# Shaping a minibinder against a bacterial 2Fe-2S protein

An isoleucine, set in a loop beside a group of cysteines, marks the binding site on this target, a bacterial 2Fe-2S iron-sulfur cluster binding domain-containing protein. The binder is a 66-residue minibinder. Every structure and change in binding described here is a computed prediction, not a measurement.

Target sequence: MQRLRINGEQVAVEVRGAESLAAVLRDRVGLTGTKIACERGECGACTVLVEGRPTMSCIQPAALVAGEVETIEGLADEIRDLREEFADRGAFQCGFCTPGQLVRAAALLREEAARAGLDPDVVRHQMSGNICRCTGYQAIVAAVVDVAERRAGADA

Starting binder: DDFDDYADRLIEEIEEILYEDRDLSEESFRRALKLMAKLSNSPLDDRQHRAVRRLFRQLQEYDRNQ

Modelled complex:
């Protein structure tokens, strides 16, 4: 019996061997906002935060998770402005990639450097592991930059 | 060279562990899982991501055949 801290709550789960964190989240806890798109080559669809760090849950052994797991469901209030900006800019597609993109962007926006705003080139590099071919890369970058700027306060 | 990339070094180390096509020792299996965990929060390009997913499936298959 292993205790995982998921979105602020302790969850007792029987975790064995090489079971992935994604499988635990989806199949045992019922948190299906974490997407698995392995056969389509969509990198990063399964991204969650473990101790605040973007983690590809589909290749993370659940037994080795230490600390808090945050999924798209648990981040919902924190990223409402980001989700709205994604929608306003059309920065999403079929829905498989967007949850992972939002989760990775949430981690980036939490960093101390983001308090002064984010350089679009930094956002490009940090988001590159979660970019799918279908969504406009520029729209994703612009949305994250705009949210960082708004959170830092209204400067001209 | 291939040895300069952090993720590639970890991938190669897992491949070496799995190249023993006999029973993995419990220590070797746990070591491979720890390397996988390090890769799970490392930046990976498409080639590396495919390799890591293949290796993780092999570890899962080994685990199921216990």
């Amino acid at each position: 019996m292993q205790r995982l801290r998921i979105n602020g709550e302790q969850v007792a789960v029987e975790v064995r061997g090489a079971e992935s964190l994604a499988a635990v989240l989806r199949d045992r806890v019922g948190l299906t906002g974490t997407k698995i798109a392995c056969e389509r080559g969509e990198c990063g669809a399964c991204t969650v935060l473990v101790e605040g760090r973007p983690t590809m849950s589909c290749i993370q052994p659940a037994a080795l998770v230490a600390g808090e797991v945050e999924t798209i469901e648990g981040l919902a209030d924190e990223i409402r402005d980001l989700r709205e900006e994604f929608a306003d800019r059309g920065a999403f597609q079929c829905g498989f990639c967007t949850p992972g993109q939002l989760v990775r962007a949430a981690a980036l926006l939490r960093e101390e450097a983001a308090r002064a705003g984010l350089d679009p080139d930094v956002v490009r590099h940090q988001m590159s592991g979660n970019i799918c071919r279908c969504t406009g890369y520029q729209a994703i970058v612009a949305a994250v930059v705009d949210v960082a700027e708004r959170r830092a306060g209204a400067d001209a | 060279d291939d040895f300069d990339d952090y993720a590639d070094r970890l991938i190669e180390e897992i491949e070496e562990i799995l190249y023993e096509d006999r029973d993995l020792s419990e220590e070797s299996f746990r070591r491979a899982l720890k390397l996988m965990a390090k890769l799970s929060n490392s930046p990976l390009d498409d080639r590396q991501h495919r390799a890591v997913r293949r290796l993780f499936r092999q570890l899962q298959e080994y685990d199921r055949n216990q």

The binder's second and third helices gather around that isoleucine, Ile59, and the target's nearby Met56 and Pro61. Each variant is made from, and compared with, the best design so far, called the working design.

## 1. Met36Ser and Asn41Gly

Problem: What happens when Met36Ser and Asn41Gly shrink two side chains on helix 2?

Solution: Predicted affinity rises, and this becomes the working design. Met36 lies against the target's Ile59 and Pro61, whereas Ser36 hydrogen-bonds to the Ile59 backbone. Gly41 gives up asparagine's contact with target Thr55 and only grazes Pro54. Smaller residues may let the helix settle closer, though neither mutation is tested alone.

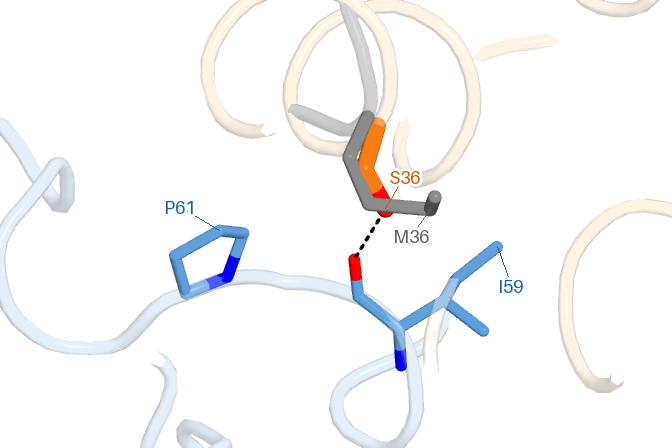
Met36Ser, with the old side chain gray, the new one orange, and target Ile59 and Pro61 blue. The close-ups each come from a single predicted structure, whose polar contacts are dashed; only those that persist from model to model count as bonds in the text.

## 2. Ser40Thr, Leu44Ile and Arg53Lys

Problem: Ser40Thr, Leu44Ile and Arg53Lys each keep their chemical class, so how does the design respond?

Solution: The predicted loss is large, and the variant is dropped. In the working design, Ser40 hydrogen-bonds to the target's Met56 backbone and to Gln60, Leu44 touches target Met56, and Arg53 lies along target Cys38, Cys58 and Ile59. The variant has no reliable bound structure to show which mutation is responsible.

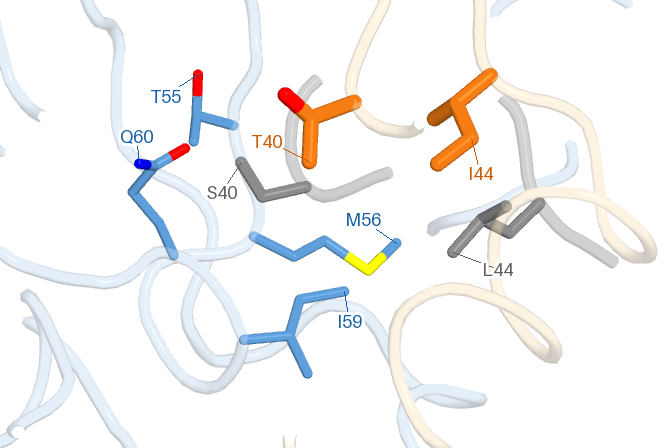
Ser40Thr and Leu44Ile beside target Thr55, Met56, Ile59 and Gln60.

## 3. Asp46Thr, His49Phe and Phe56Met

Problem: What do Asp46Thr, His49Phe and Phe56Met do along helix 3?

Solution: Predicted affinity holds about level, and none is kept. Thr46 meets target Cys43, and Phe49 extends histidine's contact with target Met56 to Cys43, Cys58 and Ile59. The binder's new methionine, however, retains only target Pro61, losing Ser20, Cys58 and Ile59. Gains and losses may cancel.

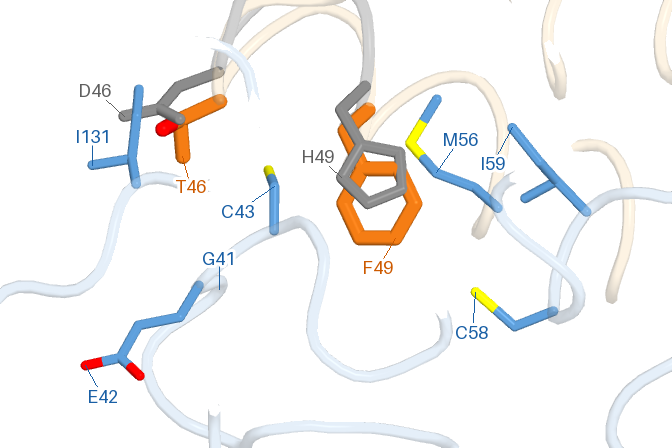
His49Phe and Asp46Thr near target Cys43, Met56, Cys58 and Ile59.

## 4. Lys34Gln, Arg50Gln and Phe56Leu

Problem: How does removing two charges and a ring with Lys34Gln, Arg50Gln and Phe56Leu play out?

Solution: The variant underperforms in silico and is set aside. Binder positions 34 and 50 stay peripheral. Leu56 keeps only Ile59 among the ring's target partners, and binder Asp63 loses its hold on target Ala18. Reduced coverage of this patch plausibly contributes.

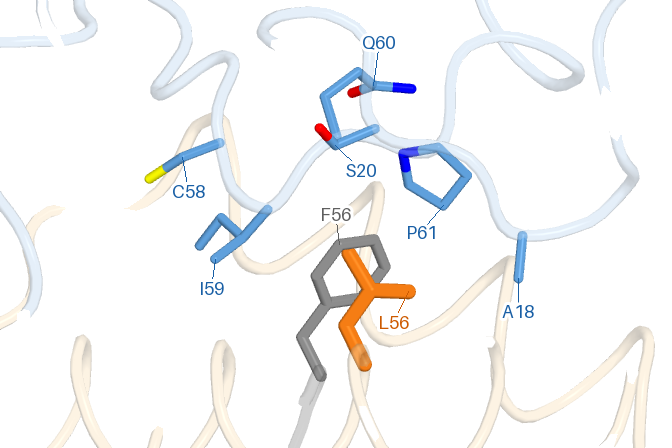
Phe56Leu among target Ser20, Cys58, Ile59 and Pro61.

## 5. Ser36Ala, Asp46Ala and His49Arg

Problem: What follows from Ser36Ala, Asp46Ala and His49Arg?

Solution: The combination is predicted to be harmless, but is not adopted. Without a hydroxyl, Ala36 loses the bond to target Ile59. Ala46 and Arg49 both reach target Glu42, the arginine bonding to its backbone, and binder Arg50 forms a salt bridge with it. These additions may offset the missing bond.

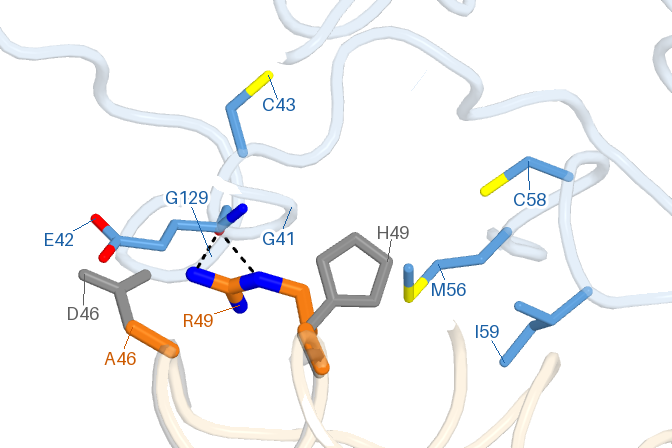
His49Arg and Asp46Ala near target Glu42, Met56 and Gly129.

## 6. Phe56Met and Asp63Glu

Problem: Does pairing Phe56Met with Asp63Glu shift the prediction?

Solution: The predicted effect is neutral, so the working design stands. Methionine keeps target Ser20 and Pro61 but loses Cys58 and Ile59. Where Asp63 reaches only target Ala18, the longer Glu63 also hydrogen-bonds with Arg16 and Gly17, perhaps compensating.

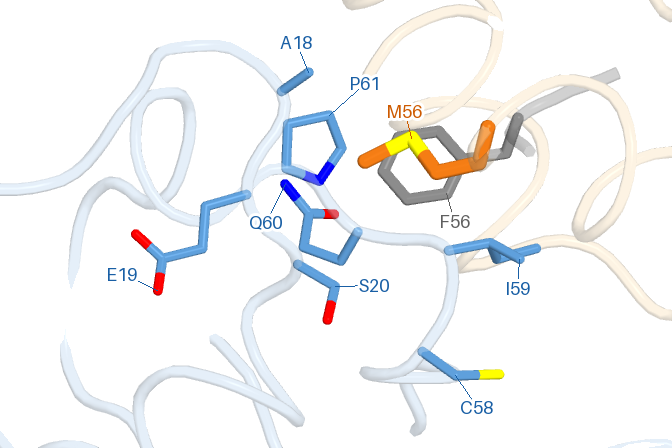
Phe56Met beside target Ser20, Cys58, Ile59 and Pro61.

## 7. Ser40Thr, Leu44His and Asp63Gln

Problem: How do Ser40Thr, Leu44His and Asp63Gln fare together?

Solution: Predicted affinity falls sharply, and all are discarded. The original residues engage the target's Met56, Gln60 and Ala18, but their replacements cannot be placed with confidence. Ser40Thr is shared with variant 2, suggesting that its extra methyl crowds a close approach between backbones.

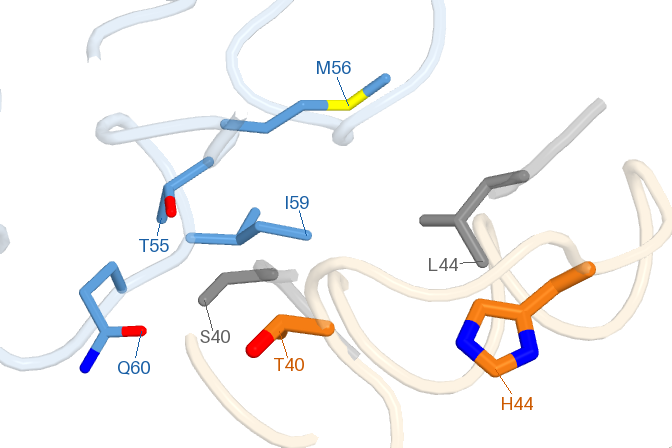
Ser40Thr and Leu44His with target Thr55, Met56, Ile59 and Gln60.

## 8. Ser36Leu, Arg53Tyr and Gln60Lys

Problem: What comes of Ser36Leu, Arg53Tyr and Gln60Lys?

Solution: A large predicted loss rules them out. The binder's Ser36 and Gln60 normally bond to the target backbone at Ile59 and Ala18, while Arg53 rests against Cys38 and Cys58. Any of these contacts could be disrupted, and the modelled complex is too uncertain to say which.

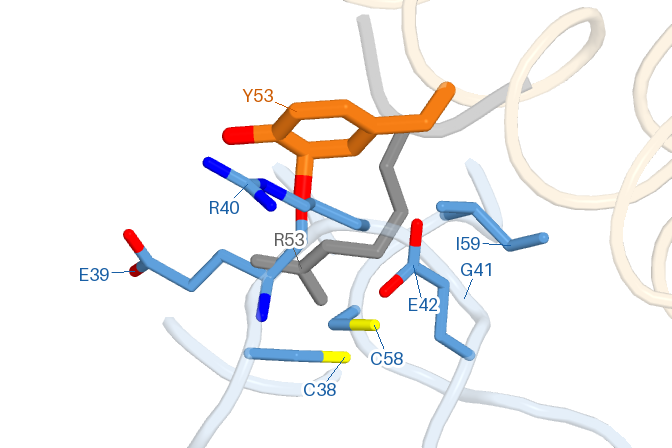
Arg53Tyr near target Cys38, Glu39, Cys58 and Ile59.

## 9. Leu33Ile and Ser36Tyr

Problem: What if helix 2 carries Leu33Ile and Ser36Tyr?

Solution: The pair is predicted to be very harmful and is not retained. Leu33 normally sits against target Ala18 and Pro61, with Ser36 bonded to Ile59; no convincing arrangement replaces this. A rigid tyrosine may not fit where serine, alanine and flexible methionine do, although Ile33 could also contribute.

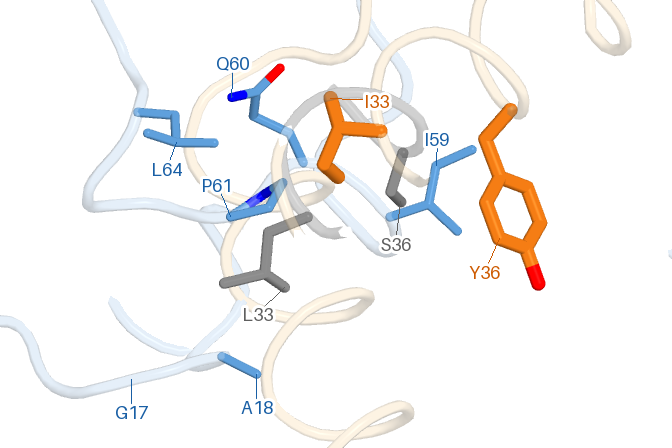
Ser36Tyr and Leu33Ile, overlaid on the working design's pose, near target Ala18, Ile59 and Pro61.

## 10. Ser40Asp and Arg50Phe

Problem: Where do Ser40Asp and Arg50Phe take the design?

Solution: The predicted effect is strongly negative, and neither stays. Arg50 only brushes target Arg40, whereas binder Ser40 nestles against target Ile59 and Gln60. Burying a carboxylate there seems the likelier cost, though no dependable structure confirms it.

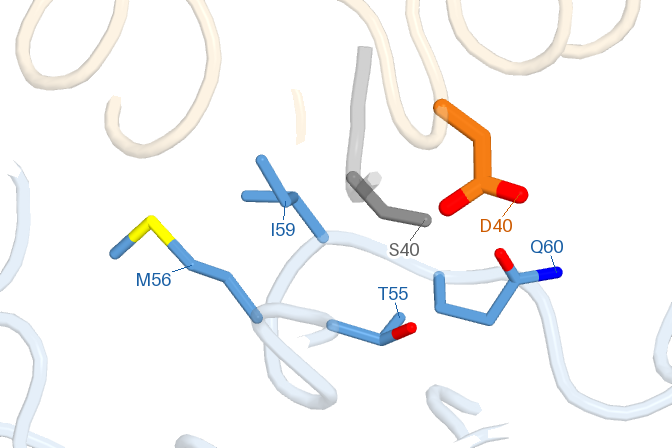
Ser40Asp beside target Met56, Ile59 and Gln60.

## 11. Lys34Asp, Ser40Val and Phe56Leu

Problem: What is the effect of Lys34Asp, Ser40Val and Phe56Leu?

Solution: This variant badly underperforms in silico and is dropped, its placement unresolved. Lys34 scarcely reaches target Leu64, but Ser40 is closely engaged with target Gln60, and valine adds branching while removing the hydroxyl. Phe56Leu, also present in variant 4, may add to the loss.

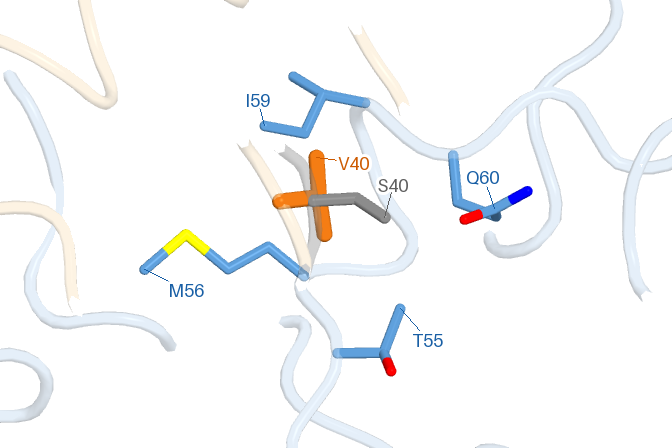
Ser40Val, overlaid on the working design's pose, with target Met56, Ile59 and Gln60.

## 12. Lys34Trp, Asp46Phe and Asp63Pro

Problem: What happens when Lys34Trp, Asp46Phe and Asp63Pro replace charges with nonpolar groups?

Solution: Predicted affinity falls, leaving the working design unchanged. Trp34 remains marginal, and Phe46 gains contact with target Cys43. Pro63 loses aspartate's hydrogen bond to target Ala18 and may also disturb helix 3.

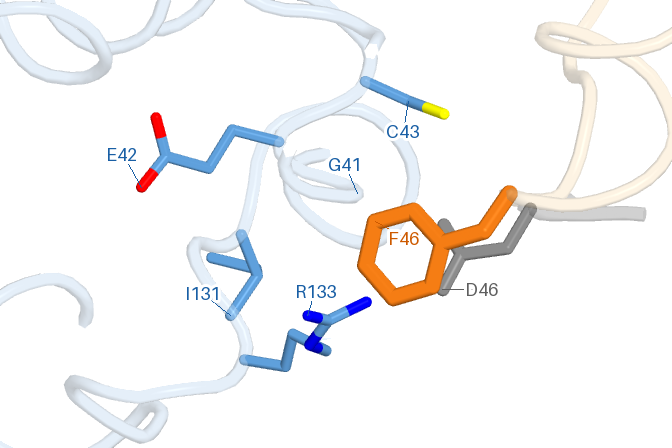
Asp46Phe near target Gly41, Glu42 and Cys43.

## 13. Ala37Ser, Arg53Leu and Asp63Glu

Problem: How do Ala37Ser, Arg53Leu and Asp63Glu combine?

Solution: They bring a large predicted loss and are rejected, with no trustworthy complex to inspect. Since variant 6 tolerates Glu63, suspicion falls on the others. Leucine may not reproduce Arg53's reach across target Cys38, Cys58 and Ile59, or Ser37 may crowd the spot where alanine skims target Pro61 and Leu64.

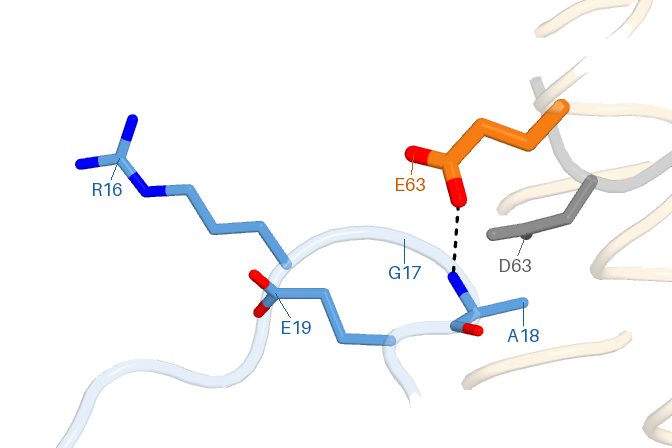
Asp63Glu beside target Arg16, Gly17, Ala18 and Glu19.

## 14. Asp46Ser and Arg50Met

Problem: What changes with Asp46Ser and Arg50Met?

Solution: Predicted binding is essentially unchanged, and neither is carried forward. Ser46 loses aspartate's faint contact with target Gly41 and Glu42, while Met50, like arginine, hardly meets the target. Both charges appear dispensable, at least when removed together.

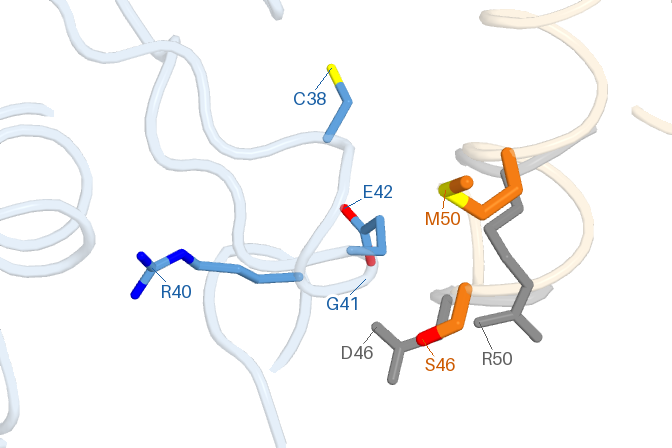
Arg50Met and Asp46Ser near target Cys38, Arg40, Gly41 and Glu42.

## 15. Leu33Phe, Leu39Gln and Ser40Ala

Problem: How does helix 2 respond to Leu33Phe, Leu39Gln and Ser40Ala?

Solution: Predicted affinity falls steeply, and the variant is discarded. With its binding geometry uncertain, several explanations remain. Ala40 lacks a hydroxyl to offer target Gln60, Phe33 may be too bulky for leucine's place against target Ala18 and Pro61, and Gln39 puts a polar group near target Ile59.

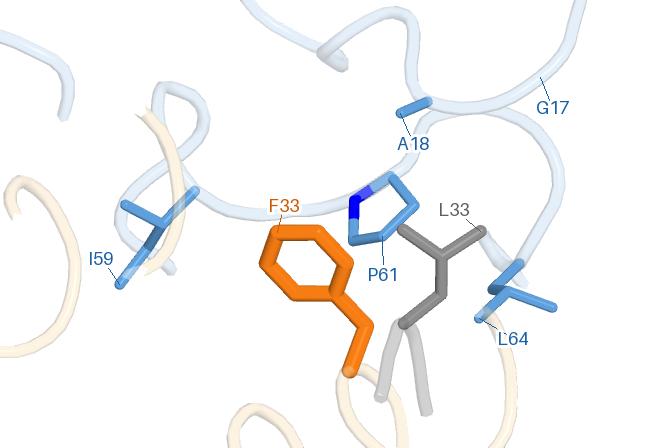
Leu33Phe, overlaid on the working design's pose, near target Gly17, Ala18 and Pro61.

## 16. Pro43Met, Asp46Ala and Asp63Glu

Problem: What results from Pro43Met, Asp46Ala and Asp63Glu?

Solution: A predicted gain makes this the working design. In the binder's loop, Met43 reaches target Gln126, where proline has no lasting contact. Ala46 stays peripheral. Glu63 keeps the bond to target Ala18, adds bonds to Gly17 and Arg16, and pairs its negative charge with that arginine. Ala46 and Glu63 each appear in neutral variants, so Met43 or the combination may be responsible.

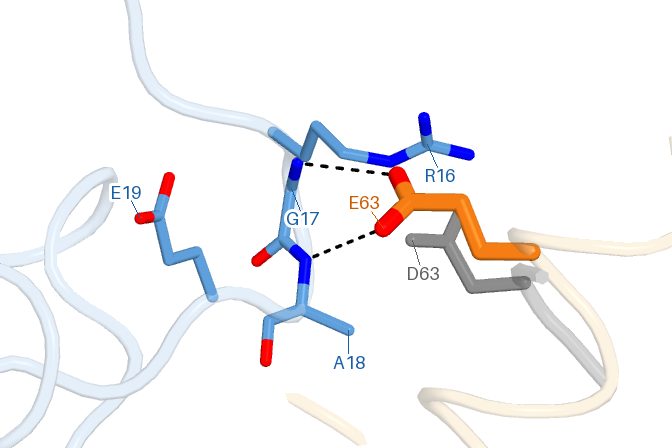
Asp63Glu with target Arg16, Gly17, Ala18 and Glu19.

## 17. Gly41Ala and Phe56Lys

Problem: What do Gly41Ala and Phe56Lys do to this working design?

Solution: They are predicted to be severely harmful and are not kept. Gly41 lightly touches target Pro54 and Thr55, while Phe56 covers target Ala18, Ser20, Ile59 and Pro61. Lysine would bring charge to a largely nonpolar patch, and alanine might crowd helix 2, but no reliable structure separates these possibilities.

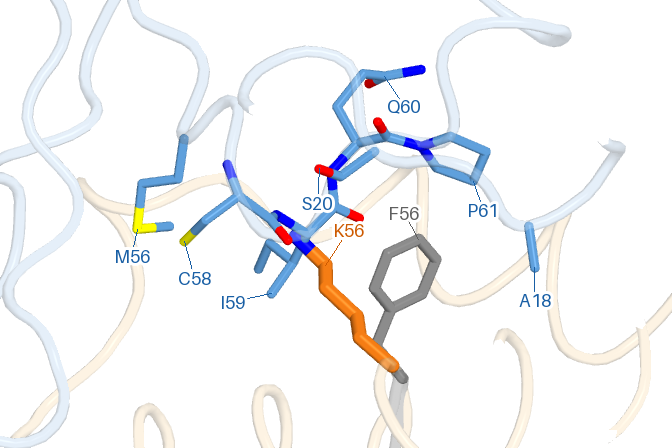
Phe56Lys, overlaid on the working design's pose, among target Ala18, Ser20, Ile59 and Pro61.

## What this target wants

Variant 16 is the best overall. Carrying Met36Ser, Asn41Gly, Pro43Met, Asp46Ala and Asp63Glu, it outperforms the starting binder in silico and has a confidently predicted interface.

Final binder: DDFDDYADRLIEEIEEILYEDRDLSEESFRRALKLSAKLSGSMLDARQHRAVRRLFRQLQEYERNQ

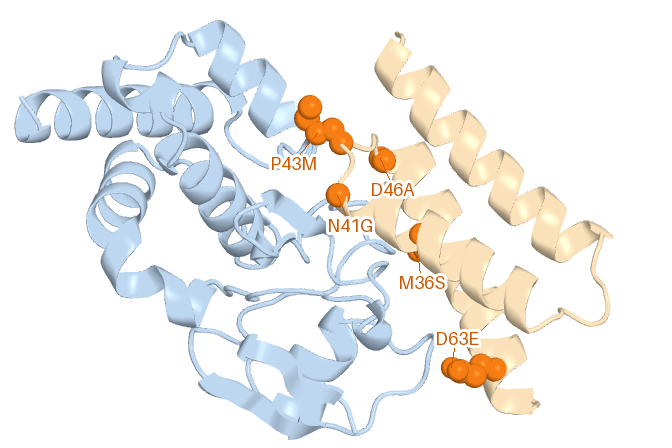
The final complex, with the target pale blue, the binder pale orange, and side chains that differ from the start as orange spheres.

The predictions favor small residues where helix 2 passes the target's Pro54 to Pro61 stretch: Ser36, Gly41 and especially Ser40, with the serines supplying hydrogen bonds. Around them, they favor nonpolar packing from the binder's Leu33, Leu44, Val52 and Phe56, with Arg53's long side chain lying over the target's cysteines. At the edges, the favored design has binder Gln60 and Glu63 bonding to the target's Arg16 to Ala18 loop, and Met43 against target Gln126. Binder positions 46, 49 and 50 accept varied chemistry.

Because mutations always come in groups, the warnings are inferences. The predictions argue against replacing Ser40 or Arg53, and against leucine or tyrosine at 36, leucine or lysine at 56, and proline at 63.